# Editing a nanobody against a thioredoxin domain

The target is a thioredoxin domain-containing protein from Heterotrichida, possibly just one domain of it. The binder is a 112-residue nanobody.

Target sequence: MAFLGKILHSKAGNVSTSILSFKSPLLLYFSASWCPPCRSFTPILSEFYTKVNTPKKQCEIIFSTFDETKNDFDDYYEKMPWLTIPFEDKDIVINLAKKFEIESIPTLVLIDEKGNALSKSCRHEVTNKGVEALYSFKLLLSKN

Starting nanobody: EVQLVESGGGLVQAGGSLRLSCVASGIAGLSPLLAWYRQPPGNERDWVATIFGDDTYYADSVKGRFTVSRDNAKNTLYLQMNSLEPEDTATYYCWDLFNRIWGQGTLVTVSS

Modelled complex:
Amino acid sequence: MAFLGKILHSKAGNVSTSILSFKSPLLLYFSASWCPPCRSFTPILSEFYTKVNTPKKQCEIIFSTFDETKNDFDDYYEKMPWLTIPFEDKDIVINLAKKFEIESIPTLVLIDEKGNALSKSCRHEVTNKGVEALYSFKLLLSKN
Amino acid sequence: EVQLVESGGGLVQAGGSLRLSCVASGIAGLSPLLAWYRQPPGNERDWVATIFGDDTYYADSVKGRFTVSRDNAKNTLYLQMNSLEPEDTATYYCWDLFNRIWGQGTLVTVSS
Repeated sequence: MAFLGKILHSKAGNVSTSILSFKSPLLLYFSASWCPPCRSFTPILSEFYTKVNTPKKQCEIIFSTFDETKNDFDDYYEKMPWLTIPFEDKDIVINLAKKFEIESIPTLVLIDEKGNALSKSCRHEVTNKGVEALYSFKLLLSKN
Repeated sequence: EVQLVESGGGLVQAGGSLRLSCVASGIAGLSPLLAWYRQPPGNERDWVATIFGDDTYYADSVKGRFTVSRDNAKNTLYLQMNSLEPEDTATYYCWDLFNRIWGQGTLVTVSS
């Protein structure tokens, strides 16, 4: 888990990266409050996240912010039900963005336990299939 | 390492235009994600515009009047500012997200 650091934040407090499970899909969400397509996609992703995780948790999402100020980050993260890389851990976000060659946002990346990208087009799956995108993610995870 | 230097600021009449430049020096050059921020006198630094690859984004207050662009061969980020208003008076900073570097700023003063 070194590529995610040691600590993630949630709405309920800090979470150790050691508790992350790769038996279920784990997605990195690169986004920023200054990006109108991101602001349009975030509620769609939130609906997906809520639906697929009720009544049983079946995937996790980790927000990776490109916001520059803490206030913009805090305001934007308020709209998200999932985990986030701490705002202060900008090196982790930058290293992930370089590793996955992120060229646009919003971008949703399905990752494996070794930190490899299984898919960088998960945003399109969620937008086009809604909750059915979960099965696409599970299939990719089972093949690797 | 990488240093950012803004230029092109100055005093201009309302309705006028200015083009700001931000030149990167160093081996790395400019990253894929670059932005302009401005700090009006006595106020906090506000986001103005971002360029990420080929995509551009603008604050509502400047949309239609300002254009951000880049020239990768010259390691230069530009901000074309048209139809300037007194409320555009600020120190303008360029920001390189992936290198986490601010420029030192260039002052723009718009008189009525």

The target's site combines loop residues W34, C35, F66, E68 and I102 to S104, followed by I105, with helix residues P36, P37, K90, I94, A97 and K98. Numbering is sequential along each chain, rather than following an antibody scheme.

All structures and binding changes here are computed predictions, not experimental observations. Each candidate edits the current lead, the best design so far, and is compared with it. Edited positions always belong to the nanobody.

## 1. L33F

Q: In CDR1, L33 rests against target W34 and F66. What does L33F do?

A: It ranks worse, so the starting design remains the current lead. F33 touches the same residues, which suggests the ring adds bulk without finding a new partner.

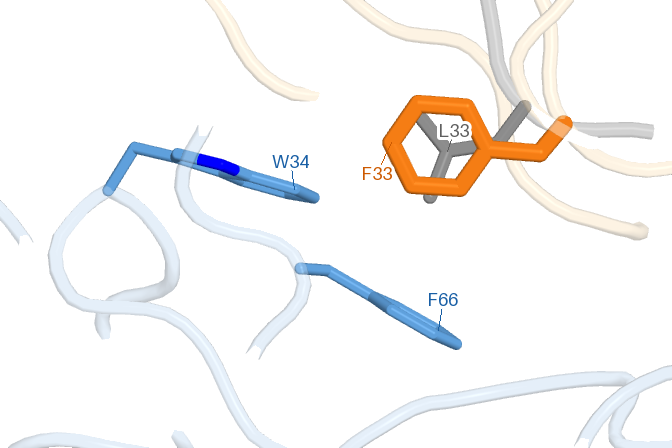
L33F beside target W34 and F66, with the old side chain gray, the new one orange and target residues blue. Here and below, any dashes link polar atoms that lie close in one sampled model; some don't hold up in repeat predictions, and the text doesn't count them.

## 2. L33Q and L97N

Q: L33 contacts target W34 and F66, and L97 in CDR3 also meets F66. How do L33Q and L97N fare together?

A: The pair outperforms the start in silico and becomes the current lead. Q33 hydrogen-bonds to the target's F66 backbone and E68, while N97 only grazes the surface. Nanobody Y37 gains a hydrogen bond to E68 and F52 reaches W34, though W47, W95 and W102 lose contacts. Better polar pairing around E68 may explain the gain, but neither edit is tested alone.

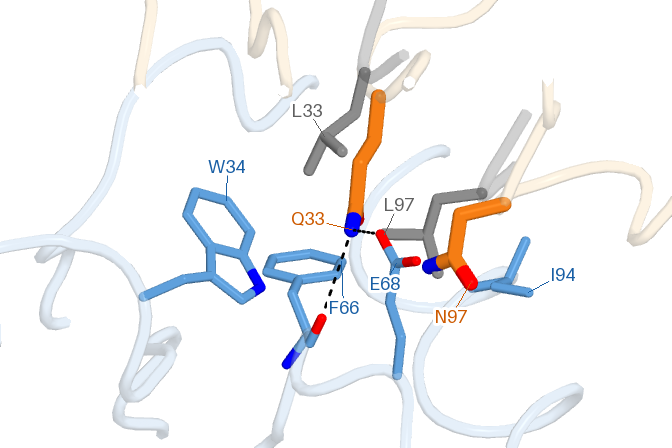
L33Q and L97N with target W34, F66, E68 and I94.

## 3. T50N and Y57V

Q: In CDR2, T50 touches target W34, and Y57 lies against W34, C35 and P36. What follows from T50N with Y57V?

A: The candidate ranks far worse and is dropped. It has no reliable modelled placement. Valine probably cannot cover the surface that tyrosine does, though T50N may share the blame.

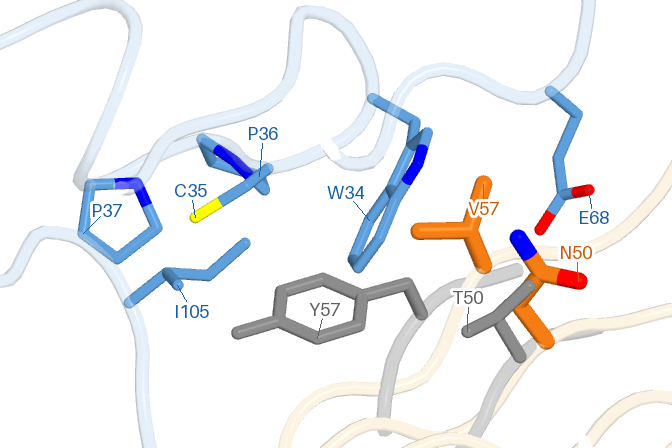
T50N and Y57V near target W34, C35 and P36.

## 4. F52W

Q: F52 in CDR2 nestles among target W34, F66 and the I102–I105 loop. What about F52W?

A: This edit is expected to reduce affinity sharply and is not kept. W52 hydrogen-bonds to the target's I102 backbone but leaves W34. Other contacts appear, yet nanobody Q33 and Y37 lose their hydrogen bonds to the target. The larger ring may shift the binder enough to break them.

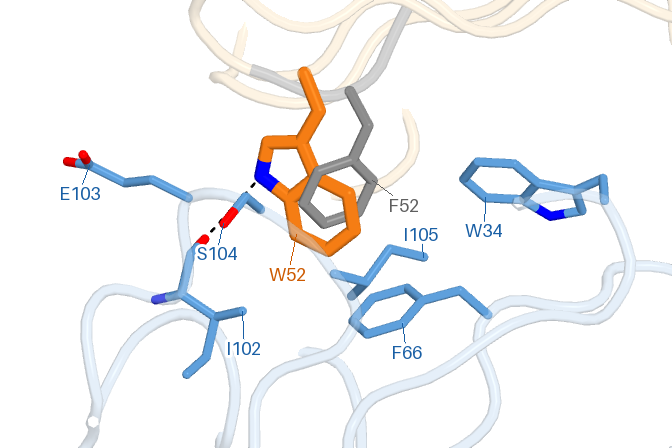
F52W among target W34, F66 and I102–I105.

## 5. F98L

Q: F98 in CDR3 sits against target F66, I94, A97 and K98. How does F98L compare?

A: It underperforms badly in silico, leaving the current lead in place. The binding arrangement becomes uncertain. Leucine is also hydrophobic, so the patch probably depends on the size and flat shape of phenylalanine.

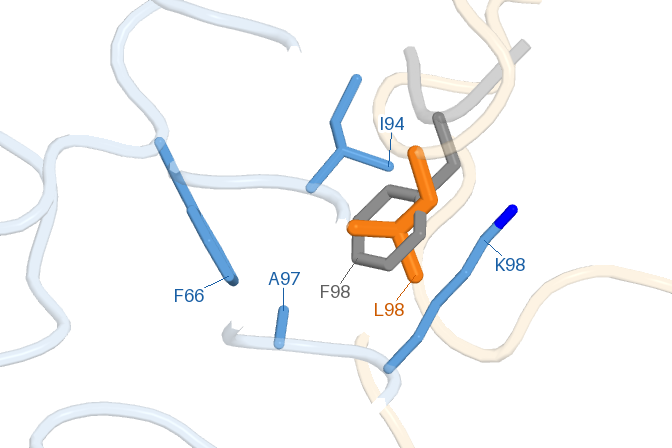
F98L beside target F66, I94, A97 and K98.

## 6. Q33R and R100N

Q: Q33 hydrogen-bonds to target F66 and E68, while R100 in CDR3 touches K90 and forms a salt bridge with D91. What do Q33R and R100N bring?

A: Together they are predicted to be very harmful and are discarded. No trustworthy complex emerges. Arginine may be too long for position 33, and asparagine cannot form a salt bridge, but the effects cannot be separated.

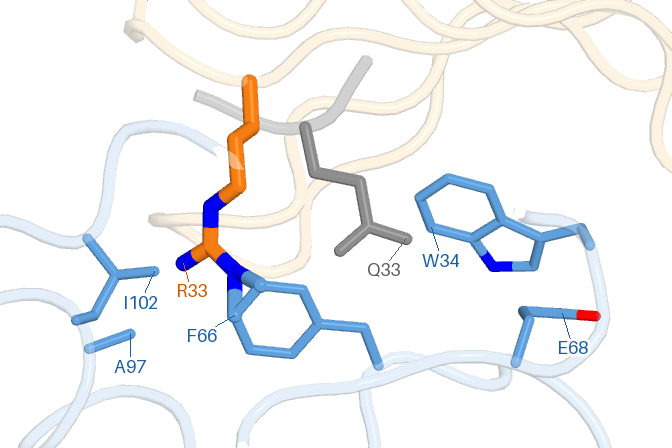
Q33R near target W34, F66 and E68.

## 7. F52D and F98W

Q: F52 contacts target W34, F66 and I102–I105, and F98 contacts F66, I94, A97 and K98. What happens with F52D and F98W?

A: This candidate ranks far worse than the current lead, which stays. Its position on the target is unresolved. Aspartate would bring a negative charge to a largely hydrophobic spot near target E103, and tryptophan might crowd the helix. Either could be responsible.

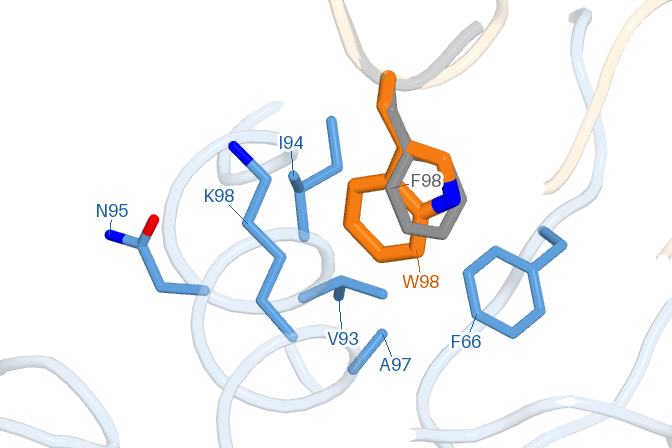
F98W, laid onto the earlier design's pose, near target F66, I94, A97 and K98.

## 8. W95R and F98Q

Q: W95 in CDR3 only brushes target E68, while F98 covers F66, I94, A97 and K98. Where do W95R and F98Q lead?

A: A large drop in affinity is expected, and both edits are set aside. Without a dependable structure, any pairing of R95 with E68 is speculation. Losing the F98 ring would fit candidate 5, although W95R may contribute.

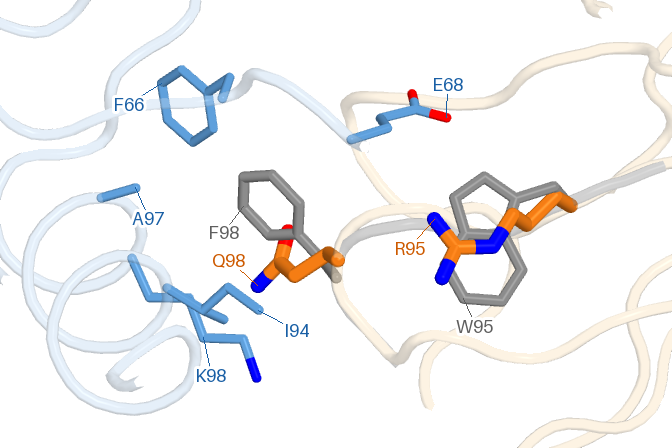
W95R and F98Q, laid onto the earlier design's pose, near target F66, E68 and I94.

## 9. Q33Y and N97F

Q: Q33 hydrogen-bonds to target F66 and E68, and N97 lightly touches F66, E68 and I94. How does Q33Y with N97F do?

A: It underperforms in silico and is not adopted. Y33 contacts and hydrogen-bonds to target W34 and F66, F97 meets F66 and I94, and nanobody R100 gains a salt bridge to E68. However, positions 33 and 37 lose their hydrogen bonds to E68, and F98 leaves F66. The added rings may displace more useful interactions than they supply.

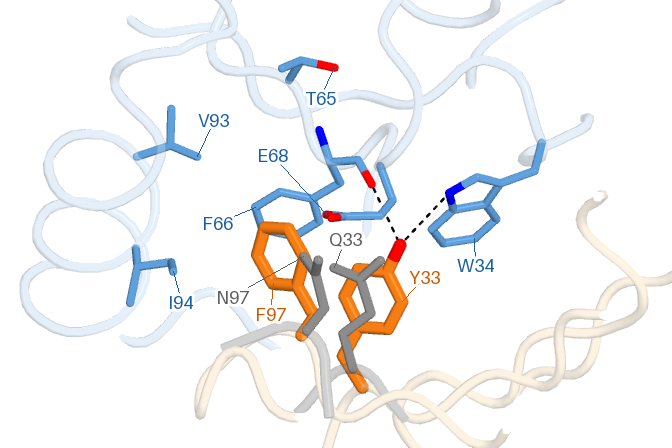
Q33Y and N97F with target W34, F66, E68 and I94.

## 10. Y57R

Q: Y57 lies along target W34, C35 and P36. What is the effect of Y57R?

A: The edit is predicted to be strongly harmful, so Y57 stays. The variant cannot be placed with confidence. A flexible, charged chain is probably a poor substitute for a ring on this nonpolar surface.

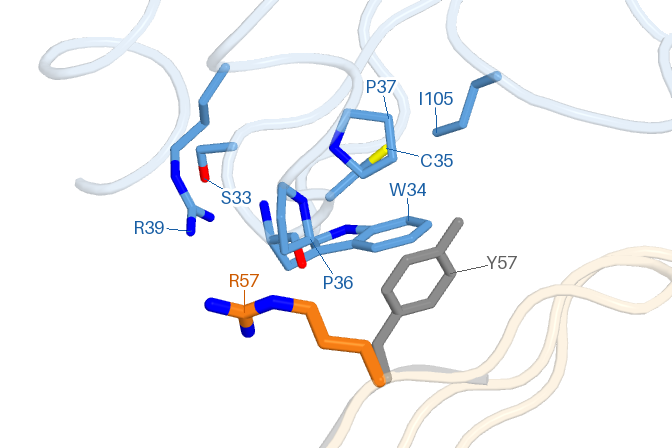
Y57R, laid onto the earlier design's pose, near target W34, C35 and P36.

## 11. Q33V and G53H

Q: Q33 hydrogen-bonds to target F66 and E68, while G53 in CDR2 just reaches E103. What comes of Q33V and G53H?

A: The pair is predicted to be harmless, ranking about level with the current lead without replacing it. V33 makes no consistent target contact, but H53 hydrogen-bonds to the target's I102 backbone and leans on E103. A gain at one position may offset a loss at the other.

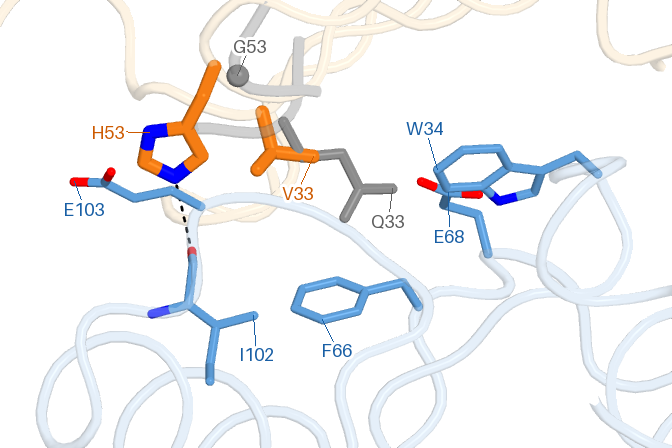
Q33V and G53H with target F66, E68, I102 and E103.

## 12. F52I

Q: F52 spans target W34, F66 and I102–I105. How does F52I fare?

A: It ranks far worse and is rejected. No clear binding mode is found. Smaller, branched isoleucine probably cannot bridge these loops as the flat ring does.

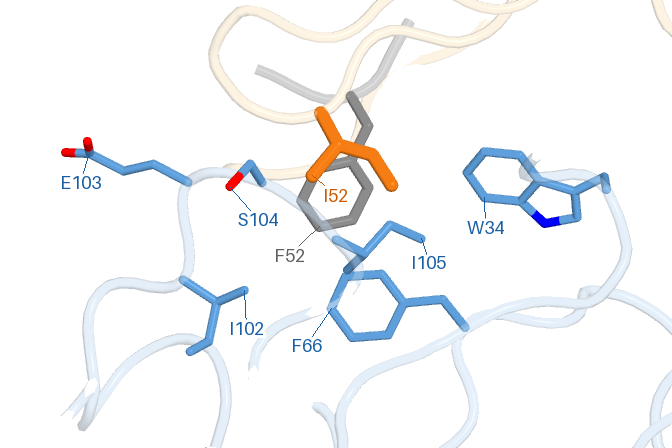
F52I among target W34, F66 and I102–I105.

## 13. F52L and R100S

Q: F52 contacts target W34, F66 and I102–I105, and R100 meets K90 and D91. What about F52L with R100S?

A: The combination is expected to reduce affinity greatly, and the current lead stands. The modelled complex is unreliable. The result fits a need for phenylalanine at 52, though losing the R100 salt bridge could also matter.

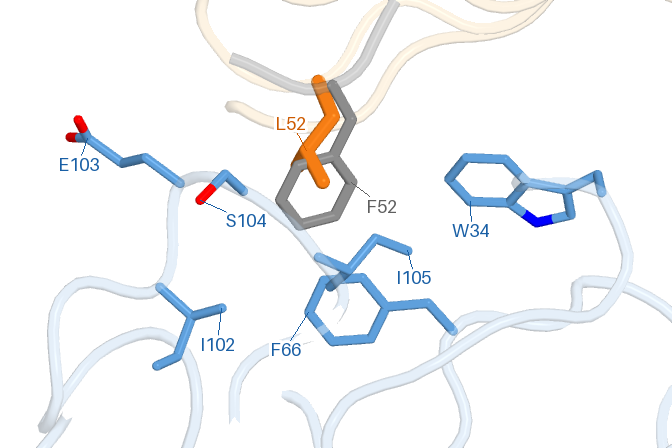
F52L among target W34, F66 and I102–I105.

## 14. Y57W

Q: Y57 covers target W34, C35 and P36. What does Y57W change?

A: The candidate underperforms by a wide margin in silico and goes no further. Its docking is too uncertain to read contacts from. Aromatic character alone seems insufficient, so tyrosine's shape or hydroxyl may matter.

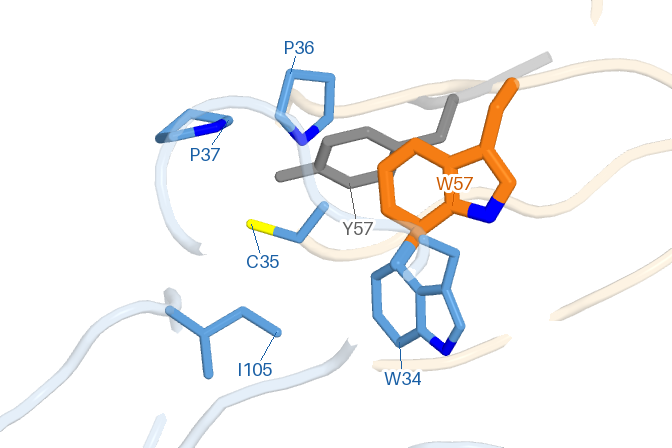
Y57W near target W34, C35 and P36.

## 15. P32L

Q: P32 in CDR1 makes only glancing contact with target I102. How does P32L compare?

A: It is expected to enhance affinity and becomes the current lead. L32 merely skims target I102 and E103, and nanobody F98 loses its contact with K98, so the contacts do not explain the gain. Removing proline may let CDR1 settle more favorably.

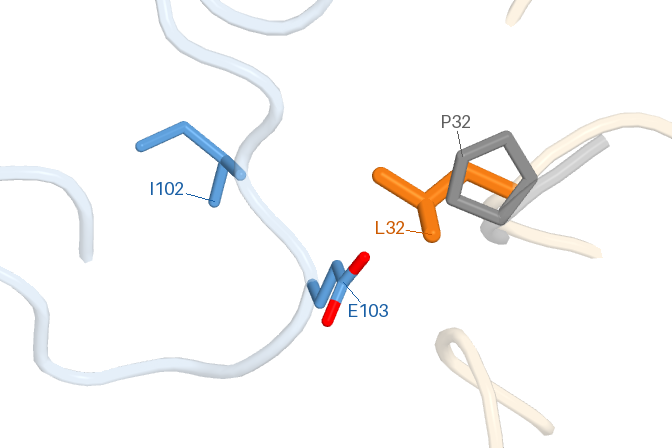
P32L beside target I102 and E103.

## 16. L32K and Q33Y

Q: L32 skims target I102 and E103, and Q33 hydrogen-bonds to F66 and E68. What results from L32K and Q33Y?

A: The pair ranks worse and is not carried forward. K32 forms a salt bridge with target E103, and Y33 hydrogen-bonds to W34 and the F66 backbone. Nanobody W95 and N97 replace Q33 and Y37 as hydrogen-bond partners of E68, while F52 loses W34 and I105. A ring at 33 may disturb the fit of F52, though L32K is not tested separately.

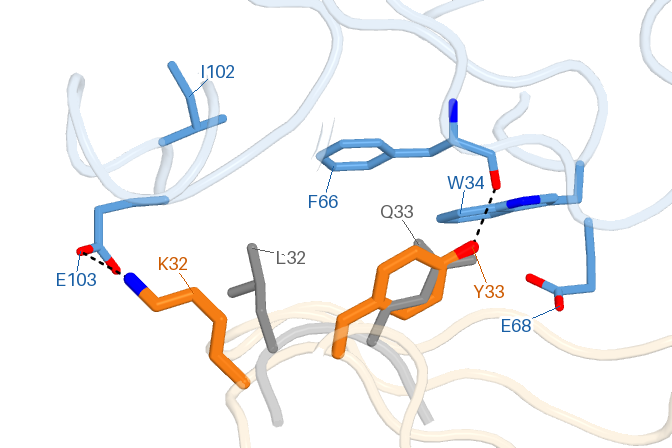
L32K and Q33Y with target W34, F66, E68, I102 and E103.

## The resulting design

The overall best is candidate 15, carrying P32L, L33Q and L97N. It ranks far better than the start, and its interface is predicted with confidence.

Final nanobody: EVQLVESGGGLVQAGGSLRLSCVASGIAGLSLQLAWYRQPPGNERDWVATIFGDDTYYADSVKGRFTVSRDNAKNTLYLQMNSLEPEDTATYYCWDNFNRIWGQGTLVTVSS

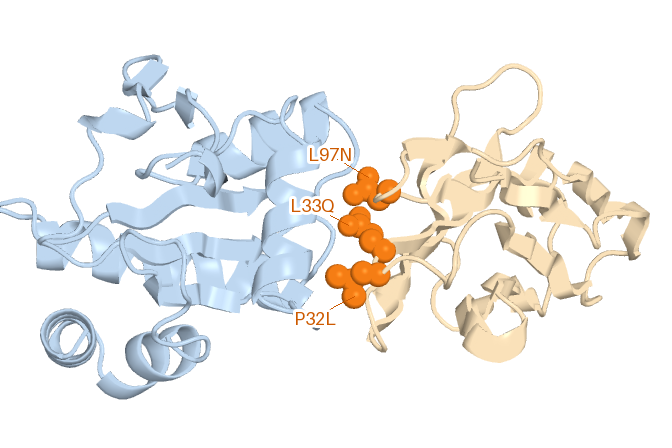
The final complex, with the target pale blue, the binder pale orange and side chains that differ from the start as orange spheres.

## What this target wants

The predictions favor three particular aromatic side chains on the nanobody. F52 bridges target W34, F66 and I102–I105. Y57 covers W34, C35 and P36, and F98 lies against F66, I94 and A97. Each position fares far worse with a single substitution, even a conservative one.

Around this core, nanobody Q33 and Y37 supply hydrogen bonds to target E68, and Q33 also bonds to the F66 backbone. W47 and T50 rest on target W34, while R100 touches K90. Leucine is favored over proline at 32, for unclear reasons. The support for Q33 and N97 comes from their joint edit, and V33 with H53 does about as well as Q33 with G53.

The predictions argue against resizing or charging the three core rings, and against a ring at 33, which ranks worse in every combination tried. An added hydrogen bond or salt bridge offers no assured gain when existing contacts are lost with it.